Student: What is the starting design, and how does it sit?

Tutor: It is an 87-residue minibinder against a thioredoxin family protein from Enterococcus hirae. The structures and binding effects are all model predictions, with no experiment behind them.

Student: The target sequence is: MLHGLLSFTQLYGLYHVKDTLFVYVGRPTCPQCKEFEPILRKVLNNQHQSMGYYNTDHARKENEDKLEIMADSLGINSIPAIIKIVDGKVIDRIIGLKNEKAIEEFILNG

The starting binder is: DNEQLMIMFILLILFNAVDVLPKKDQRKVIKKGLKVMLKNPDNMPESLDKILKDMGYSEETRKKAVEVAKETIKEYGPEHEEMKKSQ

Tutor: Binder helix 1 lays M8, L11, L12 and F15 across a hydrophobic patch around target F8, Y12 and M70. Helix 2 meets target N63 to I69, and helix 4 reaches target Y12 and H16. Mutations are always in the binder, and the residues they touch belong to the target.

Student: First come R27->K and E79->M. R27 forms salt bridges with target D65 and E68, and E79 rests against H16.

Tutor: The pair is predicted to be beneficial and becomes the working design. K27 keeps the E68 bridge, while M79 reaches Y12 as well as H16. Methionine probably suits that aromatic surface better than a carboxylate, though neither mutation is tested alone.

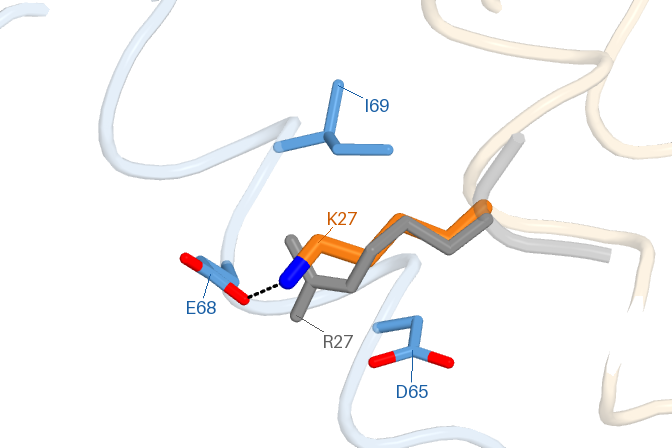
R27->K near target D65, E68 and I69, with the old side chain gray, the new orange and target residues blue, as in all close-ups. The close-ups each come from a single predicted structure, whose polar contacts are dashed; the text follows the consensus of the predictions, so the two can differ.

Student: Next are Q26->H, I30->L, H80->Y and M83->W. Q26 hydrogen-bonds to target N63, I30 touches I69, H80 grazes Y12, and M83 lies against Y12, Y15 and H16.

Tutor: This mutant is expected to be a stronger binder, so all four carry forward. H26 keeps the N63 bond, L30 spreads over D65, K66 and I69, and Y80 stays peripheral. W83 lies on G88 and K89 and hydrogen-bonds to the D87 backbone. Binder Q4 also gains bonds to Y15 and the L74 backbone. Broader coverage may explain the gain.

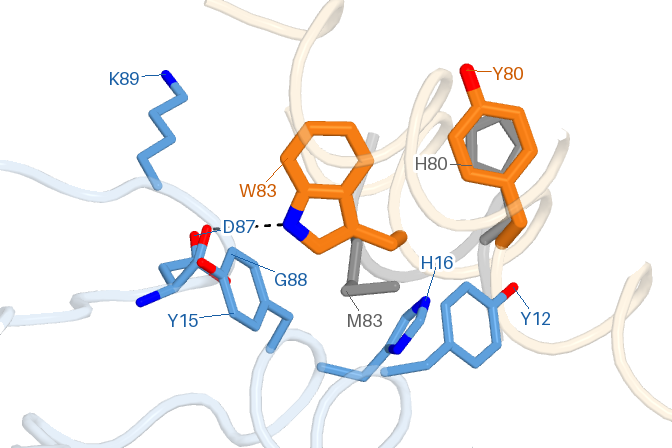
M83->W and H80->Y with target Y12, Y15, H16 and D87 to K89.

Student: What about L12->F and S86->G? Binder L12 sits against target F8, T9 and Y12, while S86 brushes D87.

Tutor: They are predicted to be strongly deleterious. F12 loses target F8, G86 makes no lasting contact, and binder Q4 leaves Y15 and L74. The ring may fit poorly in leucine's space, and glycine may loosen helix 4.

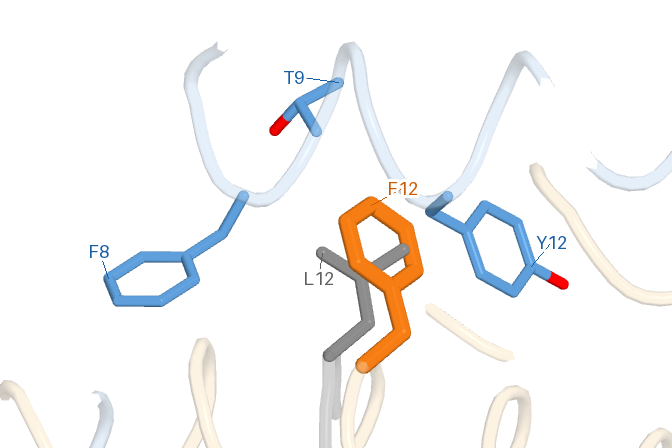
L12->F with target F8, T9 and Y12.

Student: And Q4->I, L5->S, L30->F and Q87->Y? Q4 bonds to target Y15 and L74, L5 touches Y12, Y15 and H16, L30 covers D65, K66 and I69, and binder Q87 bonds to D87 and K89.

Tutor: A much weaker binder is expected, with no reliable placement on the target. Isoleucine cannot make glutamine's side-chain hydrogen bonds, and serine offers little hydrophobic surface, but the cause is unresolved.

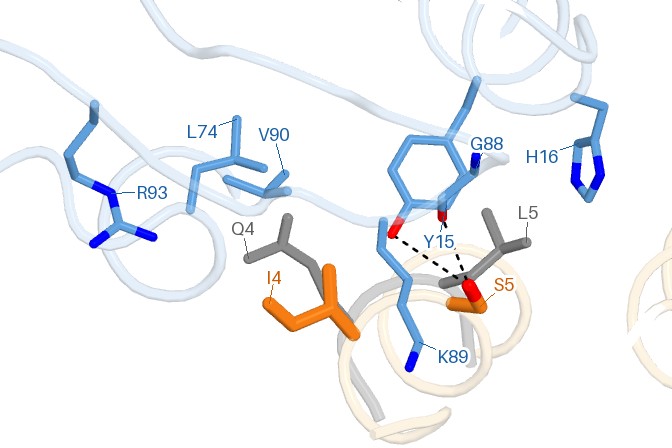
Q4->I and L5->S near target Y15, H16, L74 and G88 to V90.

Student: Now M8->L, F15->N, L30->M and K31->V. M8 nestles among target F8, L11, Y12, Y15 and L74, and F15 meets F8, K66 and I69. L30 touches I69 too, and K31 skims it.

Tutor: The set is predicted to be highly deleterious, and its docking is uncertain. Putting polar asparagine on a hydrophobic patch is one plausible cost.

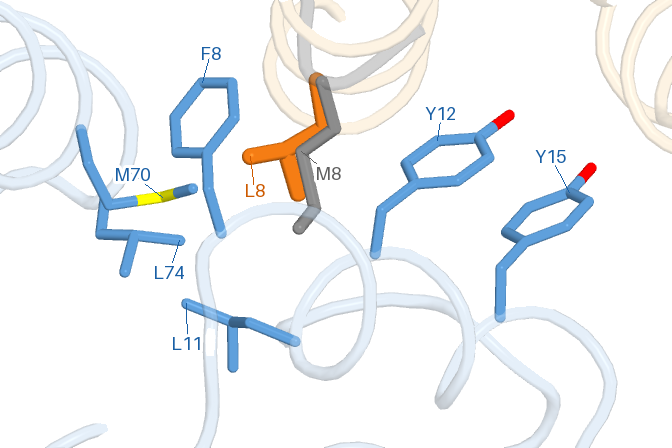
M8->L among target F8, L11, Y12, Y15, M70 and L74.

Student: How do M8->F, M79->Q and S86->T fare? M8 occupies that same hollow, M79 covers target Y12 and H16, and S86 is just within reach of D87.

Tutor: Expect a weaker binder. The new phenylalanine keeps Y12 and L74 but trades target F8, L11 and Y15 for S73 and V90. Q79 loses Y12, and T86 only grazes K18. Flexible, nonpolar methionine may follow both surfaces better.

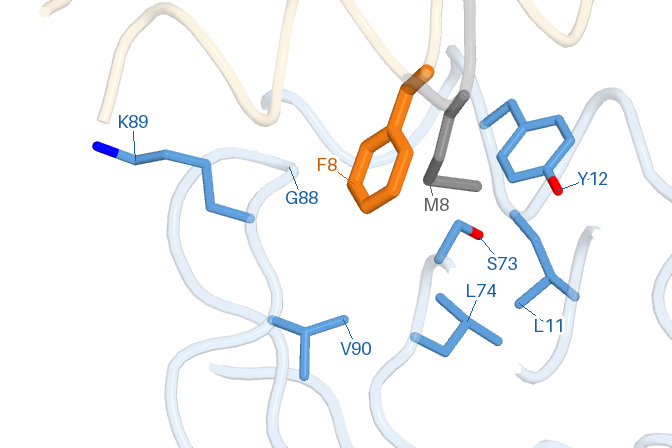
M8->F near target L11, Y12, S73, L74 and V90.

Student: Then there are L5->Q, F9->Y and Y76->L. All three original residues touch target Y12, with L5 also reaching Y15 and H16, and Y76 reaching T9.

Tutor: Together they are predicted to be very deleterious. Q5 retains only Y15, Y9 hardly reaches Y12, and L76 loses T9. Thinner coverage around target Y12 is a likely reason.

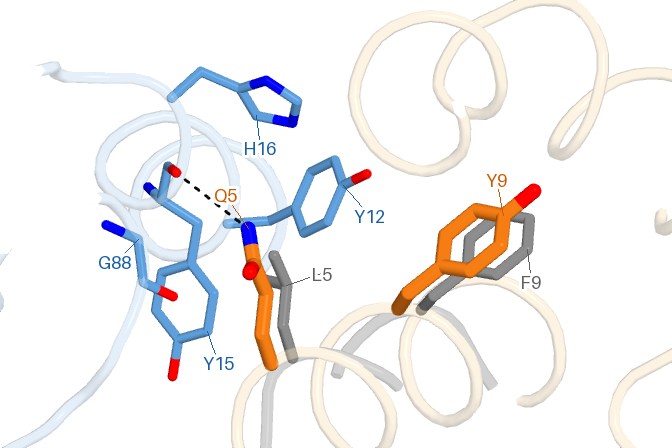
L5->Q and F9->Y with target Y12, Y15, H16 and G88.

Student: What of F15->I and Q87->K? F15 lies against target F8, K66 and I69, and Q87 hydrogen-bonds to D87 and K89.

Tutor: This one is expected to bind far more weakly, and no trustworthy complex emerges. Isoleucine is hydrophobic but may lack the ring's reach, while lysine could be repelled by target K89.

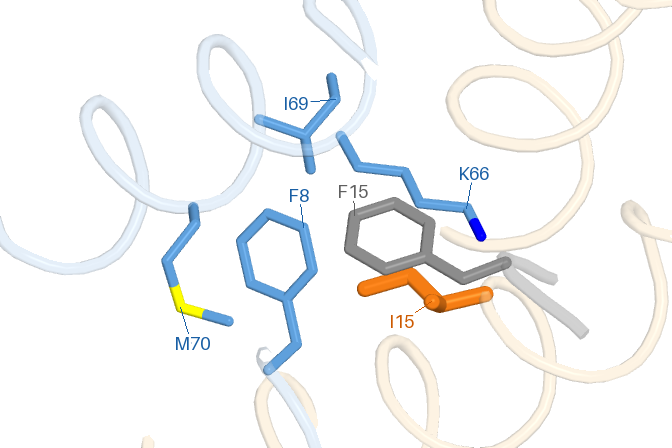
F15->I with target F8, K66, I69 and M70.

Student: Consider I7->L, L11->F and L34->F. I7 touches target L74, binder L11 meets F8, I69 and M70, and L34 rests on I69.

Tutor: The prediction is strongly deleterious, with the binding position left in doubt. Two added rings may crowd the space around target I69.

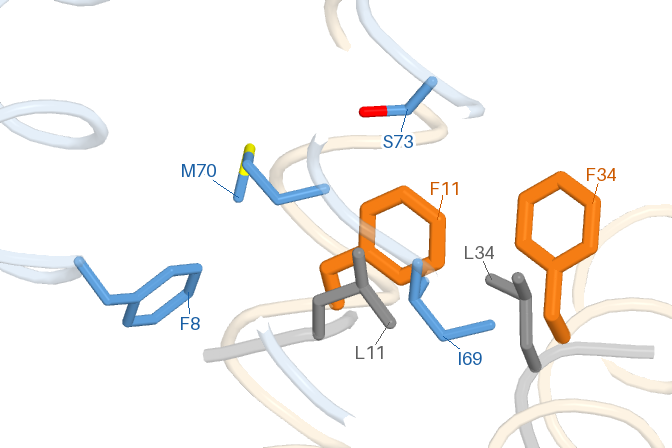
L11->F and L34->F with target F8, I69, M70 and S73.

Student: And L5->I, V18->I and L30->V? L5 contacts target Y12, Y15 and H16, V18 brushes K66, and L30 spans D65, K66 and I69.

Tutor: The mutant is expected to be a far weaker binder and has no dependable fit. Branching next to the backbone at 5 and 30 may shorten their reach and suit a helix less well.

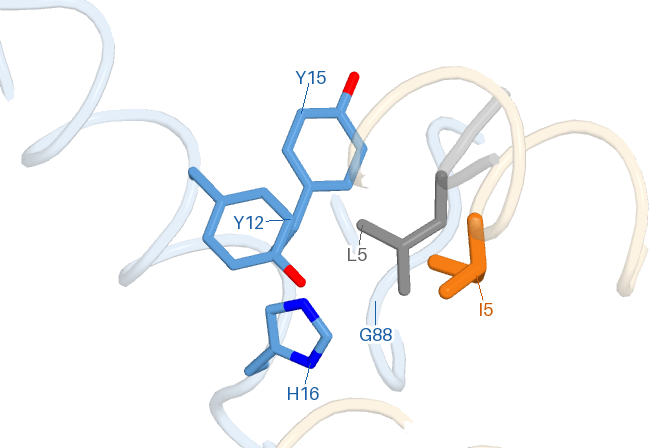
L5->I with target Y12, Y15, H16 and G88.

Student: Next, F9->R, H26->F, L30->S and Q87->E. F9 touches target Y12, H26 bonds to N63, L30 covers D65, K66 and I69, and Q87 bonds to D87 and K89.

Tutor: These are predicted to be severely deleterious. R9 still meets Y12, but F26 swaps the N63 bond for contact with D65 and K66. S30 scarcely reaches I69, and E87 gives up its bonds, perhaps repelled by target D87. The loss seems spread across the interface.

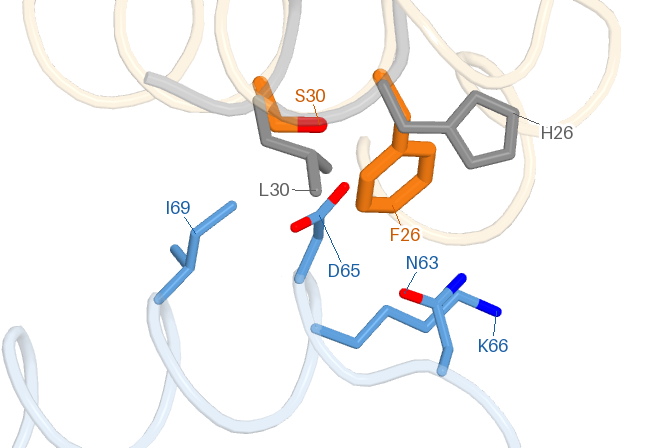
H26->F and L30->S with target N63, D65, K66 and I69.

Student: How about L11->Y, Y80->F and Q87->Y? Binder L11 sits against target F8, I69 and M70, Y80 skims Y12 and H16, and Q87 bonds to D87 and K89.

Tutor: Much weaker binding is expected, without a credible docked structure. As with phenylalanine earlier, a ring at 11 may be too bulky, though Q87->Y also recurs from a much weaker mutant.

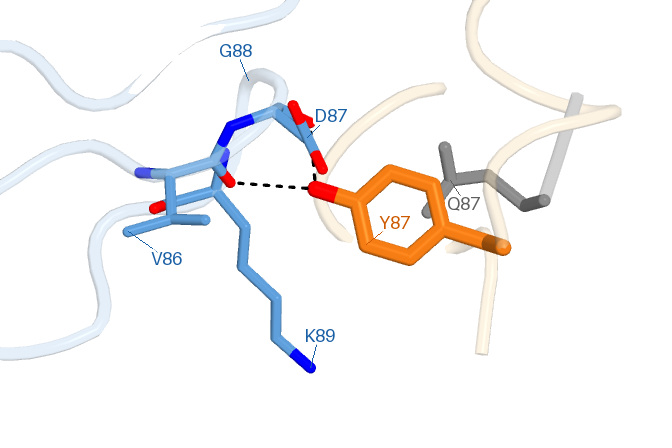
Q87->Y with target V86, D87, G88 and K89.

Student: What happens with D1->S, F9->T and I10->V? D1 grazes target K89, F9 leans on Y12, and I10 has no persistent contact.

Tutor: The trio is predicted to be beneficial and joins the working design. Binder T9 both touches Y12 and hydrogen-bonds to it, while S1 and V10 make no stable contact. Binder K23 gains a bond to the E62 backbone, though Y76 loses one to Y12. The new bonds may help, but no mutation is isolated.

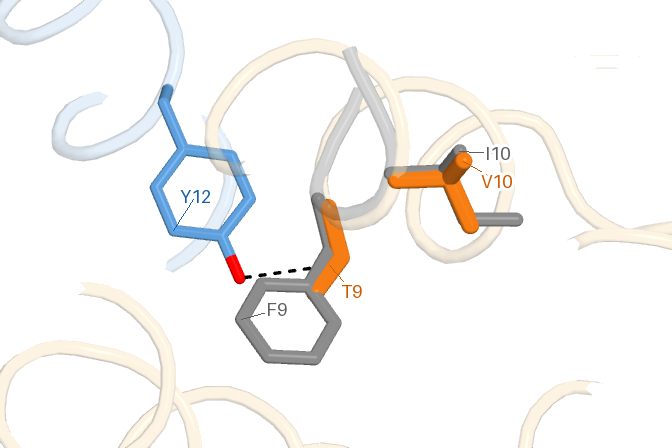
F9->T and I10->V with target Y12.

Student: Now T9->F and L34->A. Binder T9 has that bond to target Y12, and L34 touches I69.

Tutor: This is expected to be a much weaker binder. F9 keeps contact without the hydrogen bond, and A34 falls short of I69. Earlier working designs accommodated F9, so shortening residue 34 probably contributes.

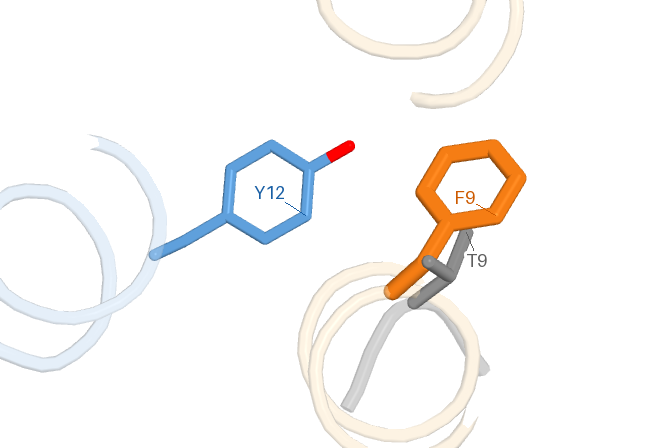
T9->F with target Y12.

Student: And K23->Y, L34->R and Y80->F? K23 bonds to the target's E62 backbone, L34 meets I69, and Y80 lightly touches Y12 and H16.

Tutor: They are predicted to be highly deleterious. R34 keeps I69 and adds a salt bridge to D72 and a hydrogen bond to S73, while F80 changes little. However, Y23 loses E62, binder K27 loses its E68 bridge, and Q4 leaves L74. The new polar contacts apparently fail to compensate.

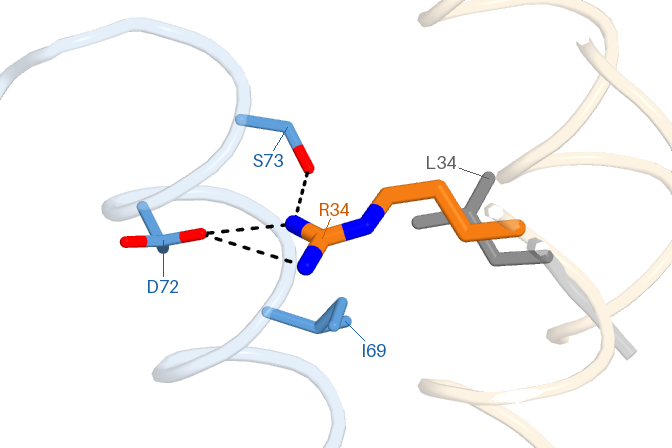
L34->R with target I69, D72 and S73.

Student: Take L30->V, M79->E, W83->Y and S86->N. L30 spans target D65, K66 and I69, M79 covers Y12 and H16, W83 lies along H16 and D87 to K89, and S86 now bonds to K18.

Tutor: A far weaker binder is expected, and its placement is unreliable. The smaller side chains at 30 and 83, and the charge restored at 79, could each cost hydrophobic contact.

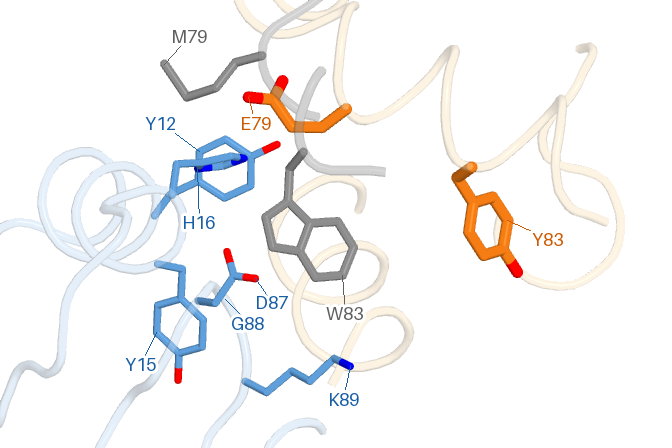
W83->Y and M79->E, laid onto the earlier design's pose, with target Y12, Y15, H16 and D87 to K89.

Student: What about I7->V, L12->M, F15->T and K31->R? I7 touches target L74, L12 meets F8, T9 and Y12, F15 meets F8, K66 and I69, and K31 brushes I69.

Tutor: The combination is predicted to be strongly deleterious, with no convincing bound arrangement. Every mutant lacking F15 shares this result, suggesting the ring matters, although other mutations always accompany its loss.

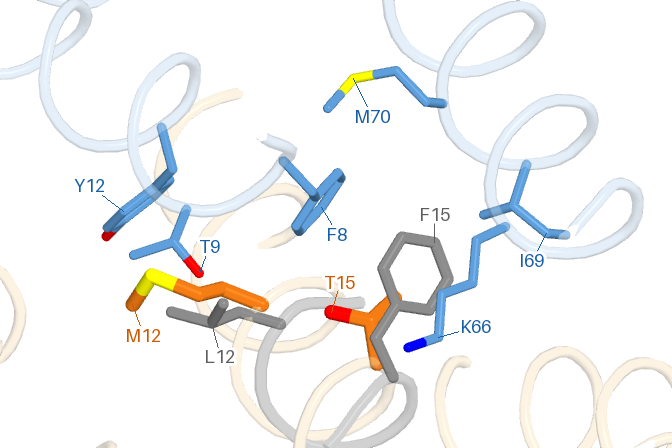
F15->T and L12->M with target F8, T9, Y12, K66, I69 and M70.

Student: And T9->H, D19->R and S86->L? Binder T9 bonds to target Y12, D19 forms a salt bridge with K66, and S86 bonds to K18.

Tutor: Expect a much weaker binder. H9 preserves the Y12 bond, but R19 barely reaches K66, and L86 touches K18 without bonding. Binder L11 and F15 also lose I69. Reversing the charge beside K66 is the likeliest cause.

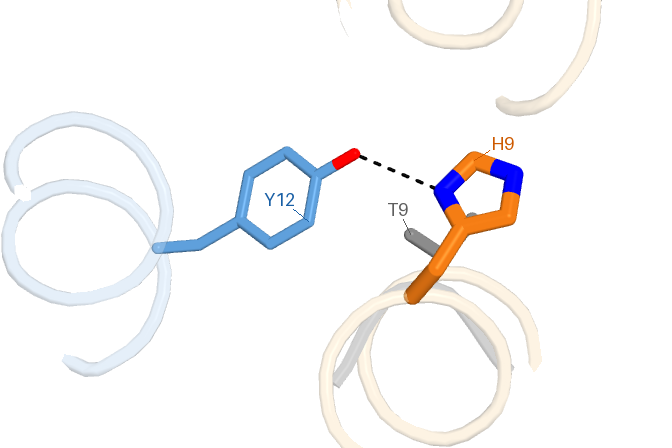
T9->H with target Y12.

Student: Which design is best overall?

Tutor: The one carrying D1->S, F9->T, I10->V, Q26->H, R27->K, I30->L, E79->M, H80->Y and M83->W. It has a confidently modelled interface and is expected to be a far stronger binder than the start: SNEQLMIMTVLLILFNAVDVLPKKDHKKVLKKGLKVMLKNPDNMPESLDKILKDMGYSEETRKKAVEVAKETIKEYGPMYEEWKKSQ

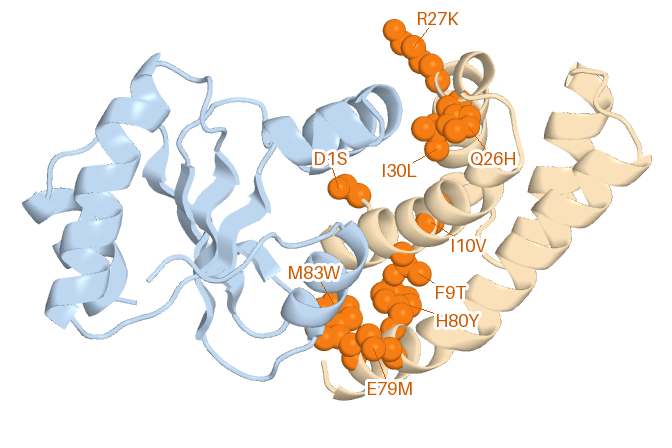
The final complex, with the target pale blue, the binder pale orange and side chains that differ from the start as orange spheres.

Student: So what does this target want?

Tutor: The predictions favor a closely fitted hydrophobic core. Binder L5, M8, L11, L12 and F15 cover the patch around target F8, Y12, Y15 and M70, while L30 and L34 cover I69. Binder Y76 and M79 meet Y12, and the large ring of W83 spans H16 and the D87 loop.

At the edges they favor matched polar groups: acidic binder D19 facing target K66, basic K27 facing E68, and hydrogen-bonding side chains at binder positions 4, 9, 23, 26, 86 and 87.

They disfavor rings at binder 8, 11 and 12, losing the ring at 15, small or polar replacements at 5, 30 and 34, and positive charge facing target K66. Since the mutations all come in groups, each single-position preference remains an inference.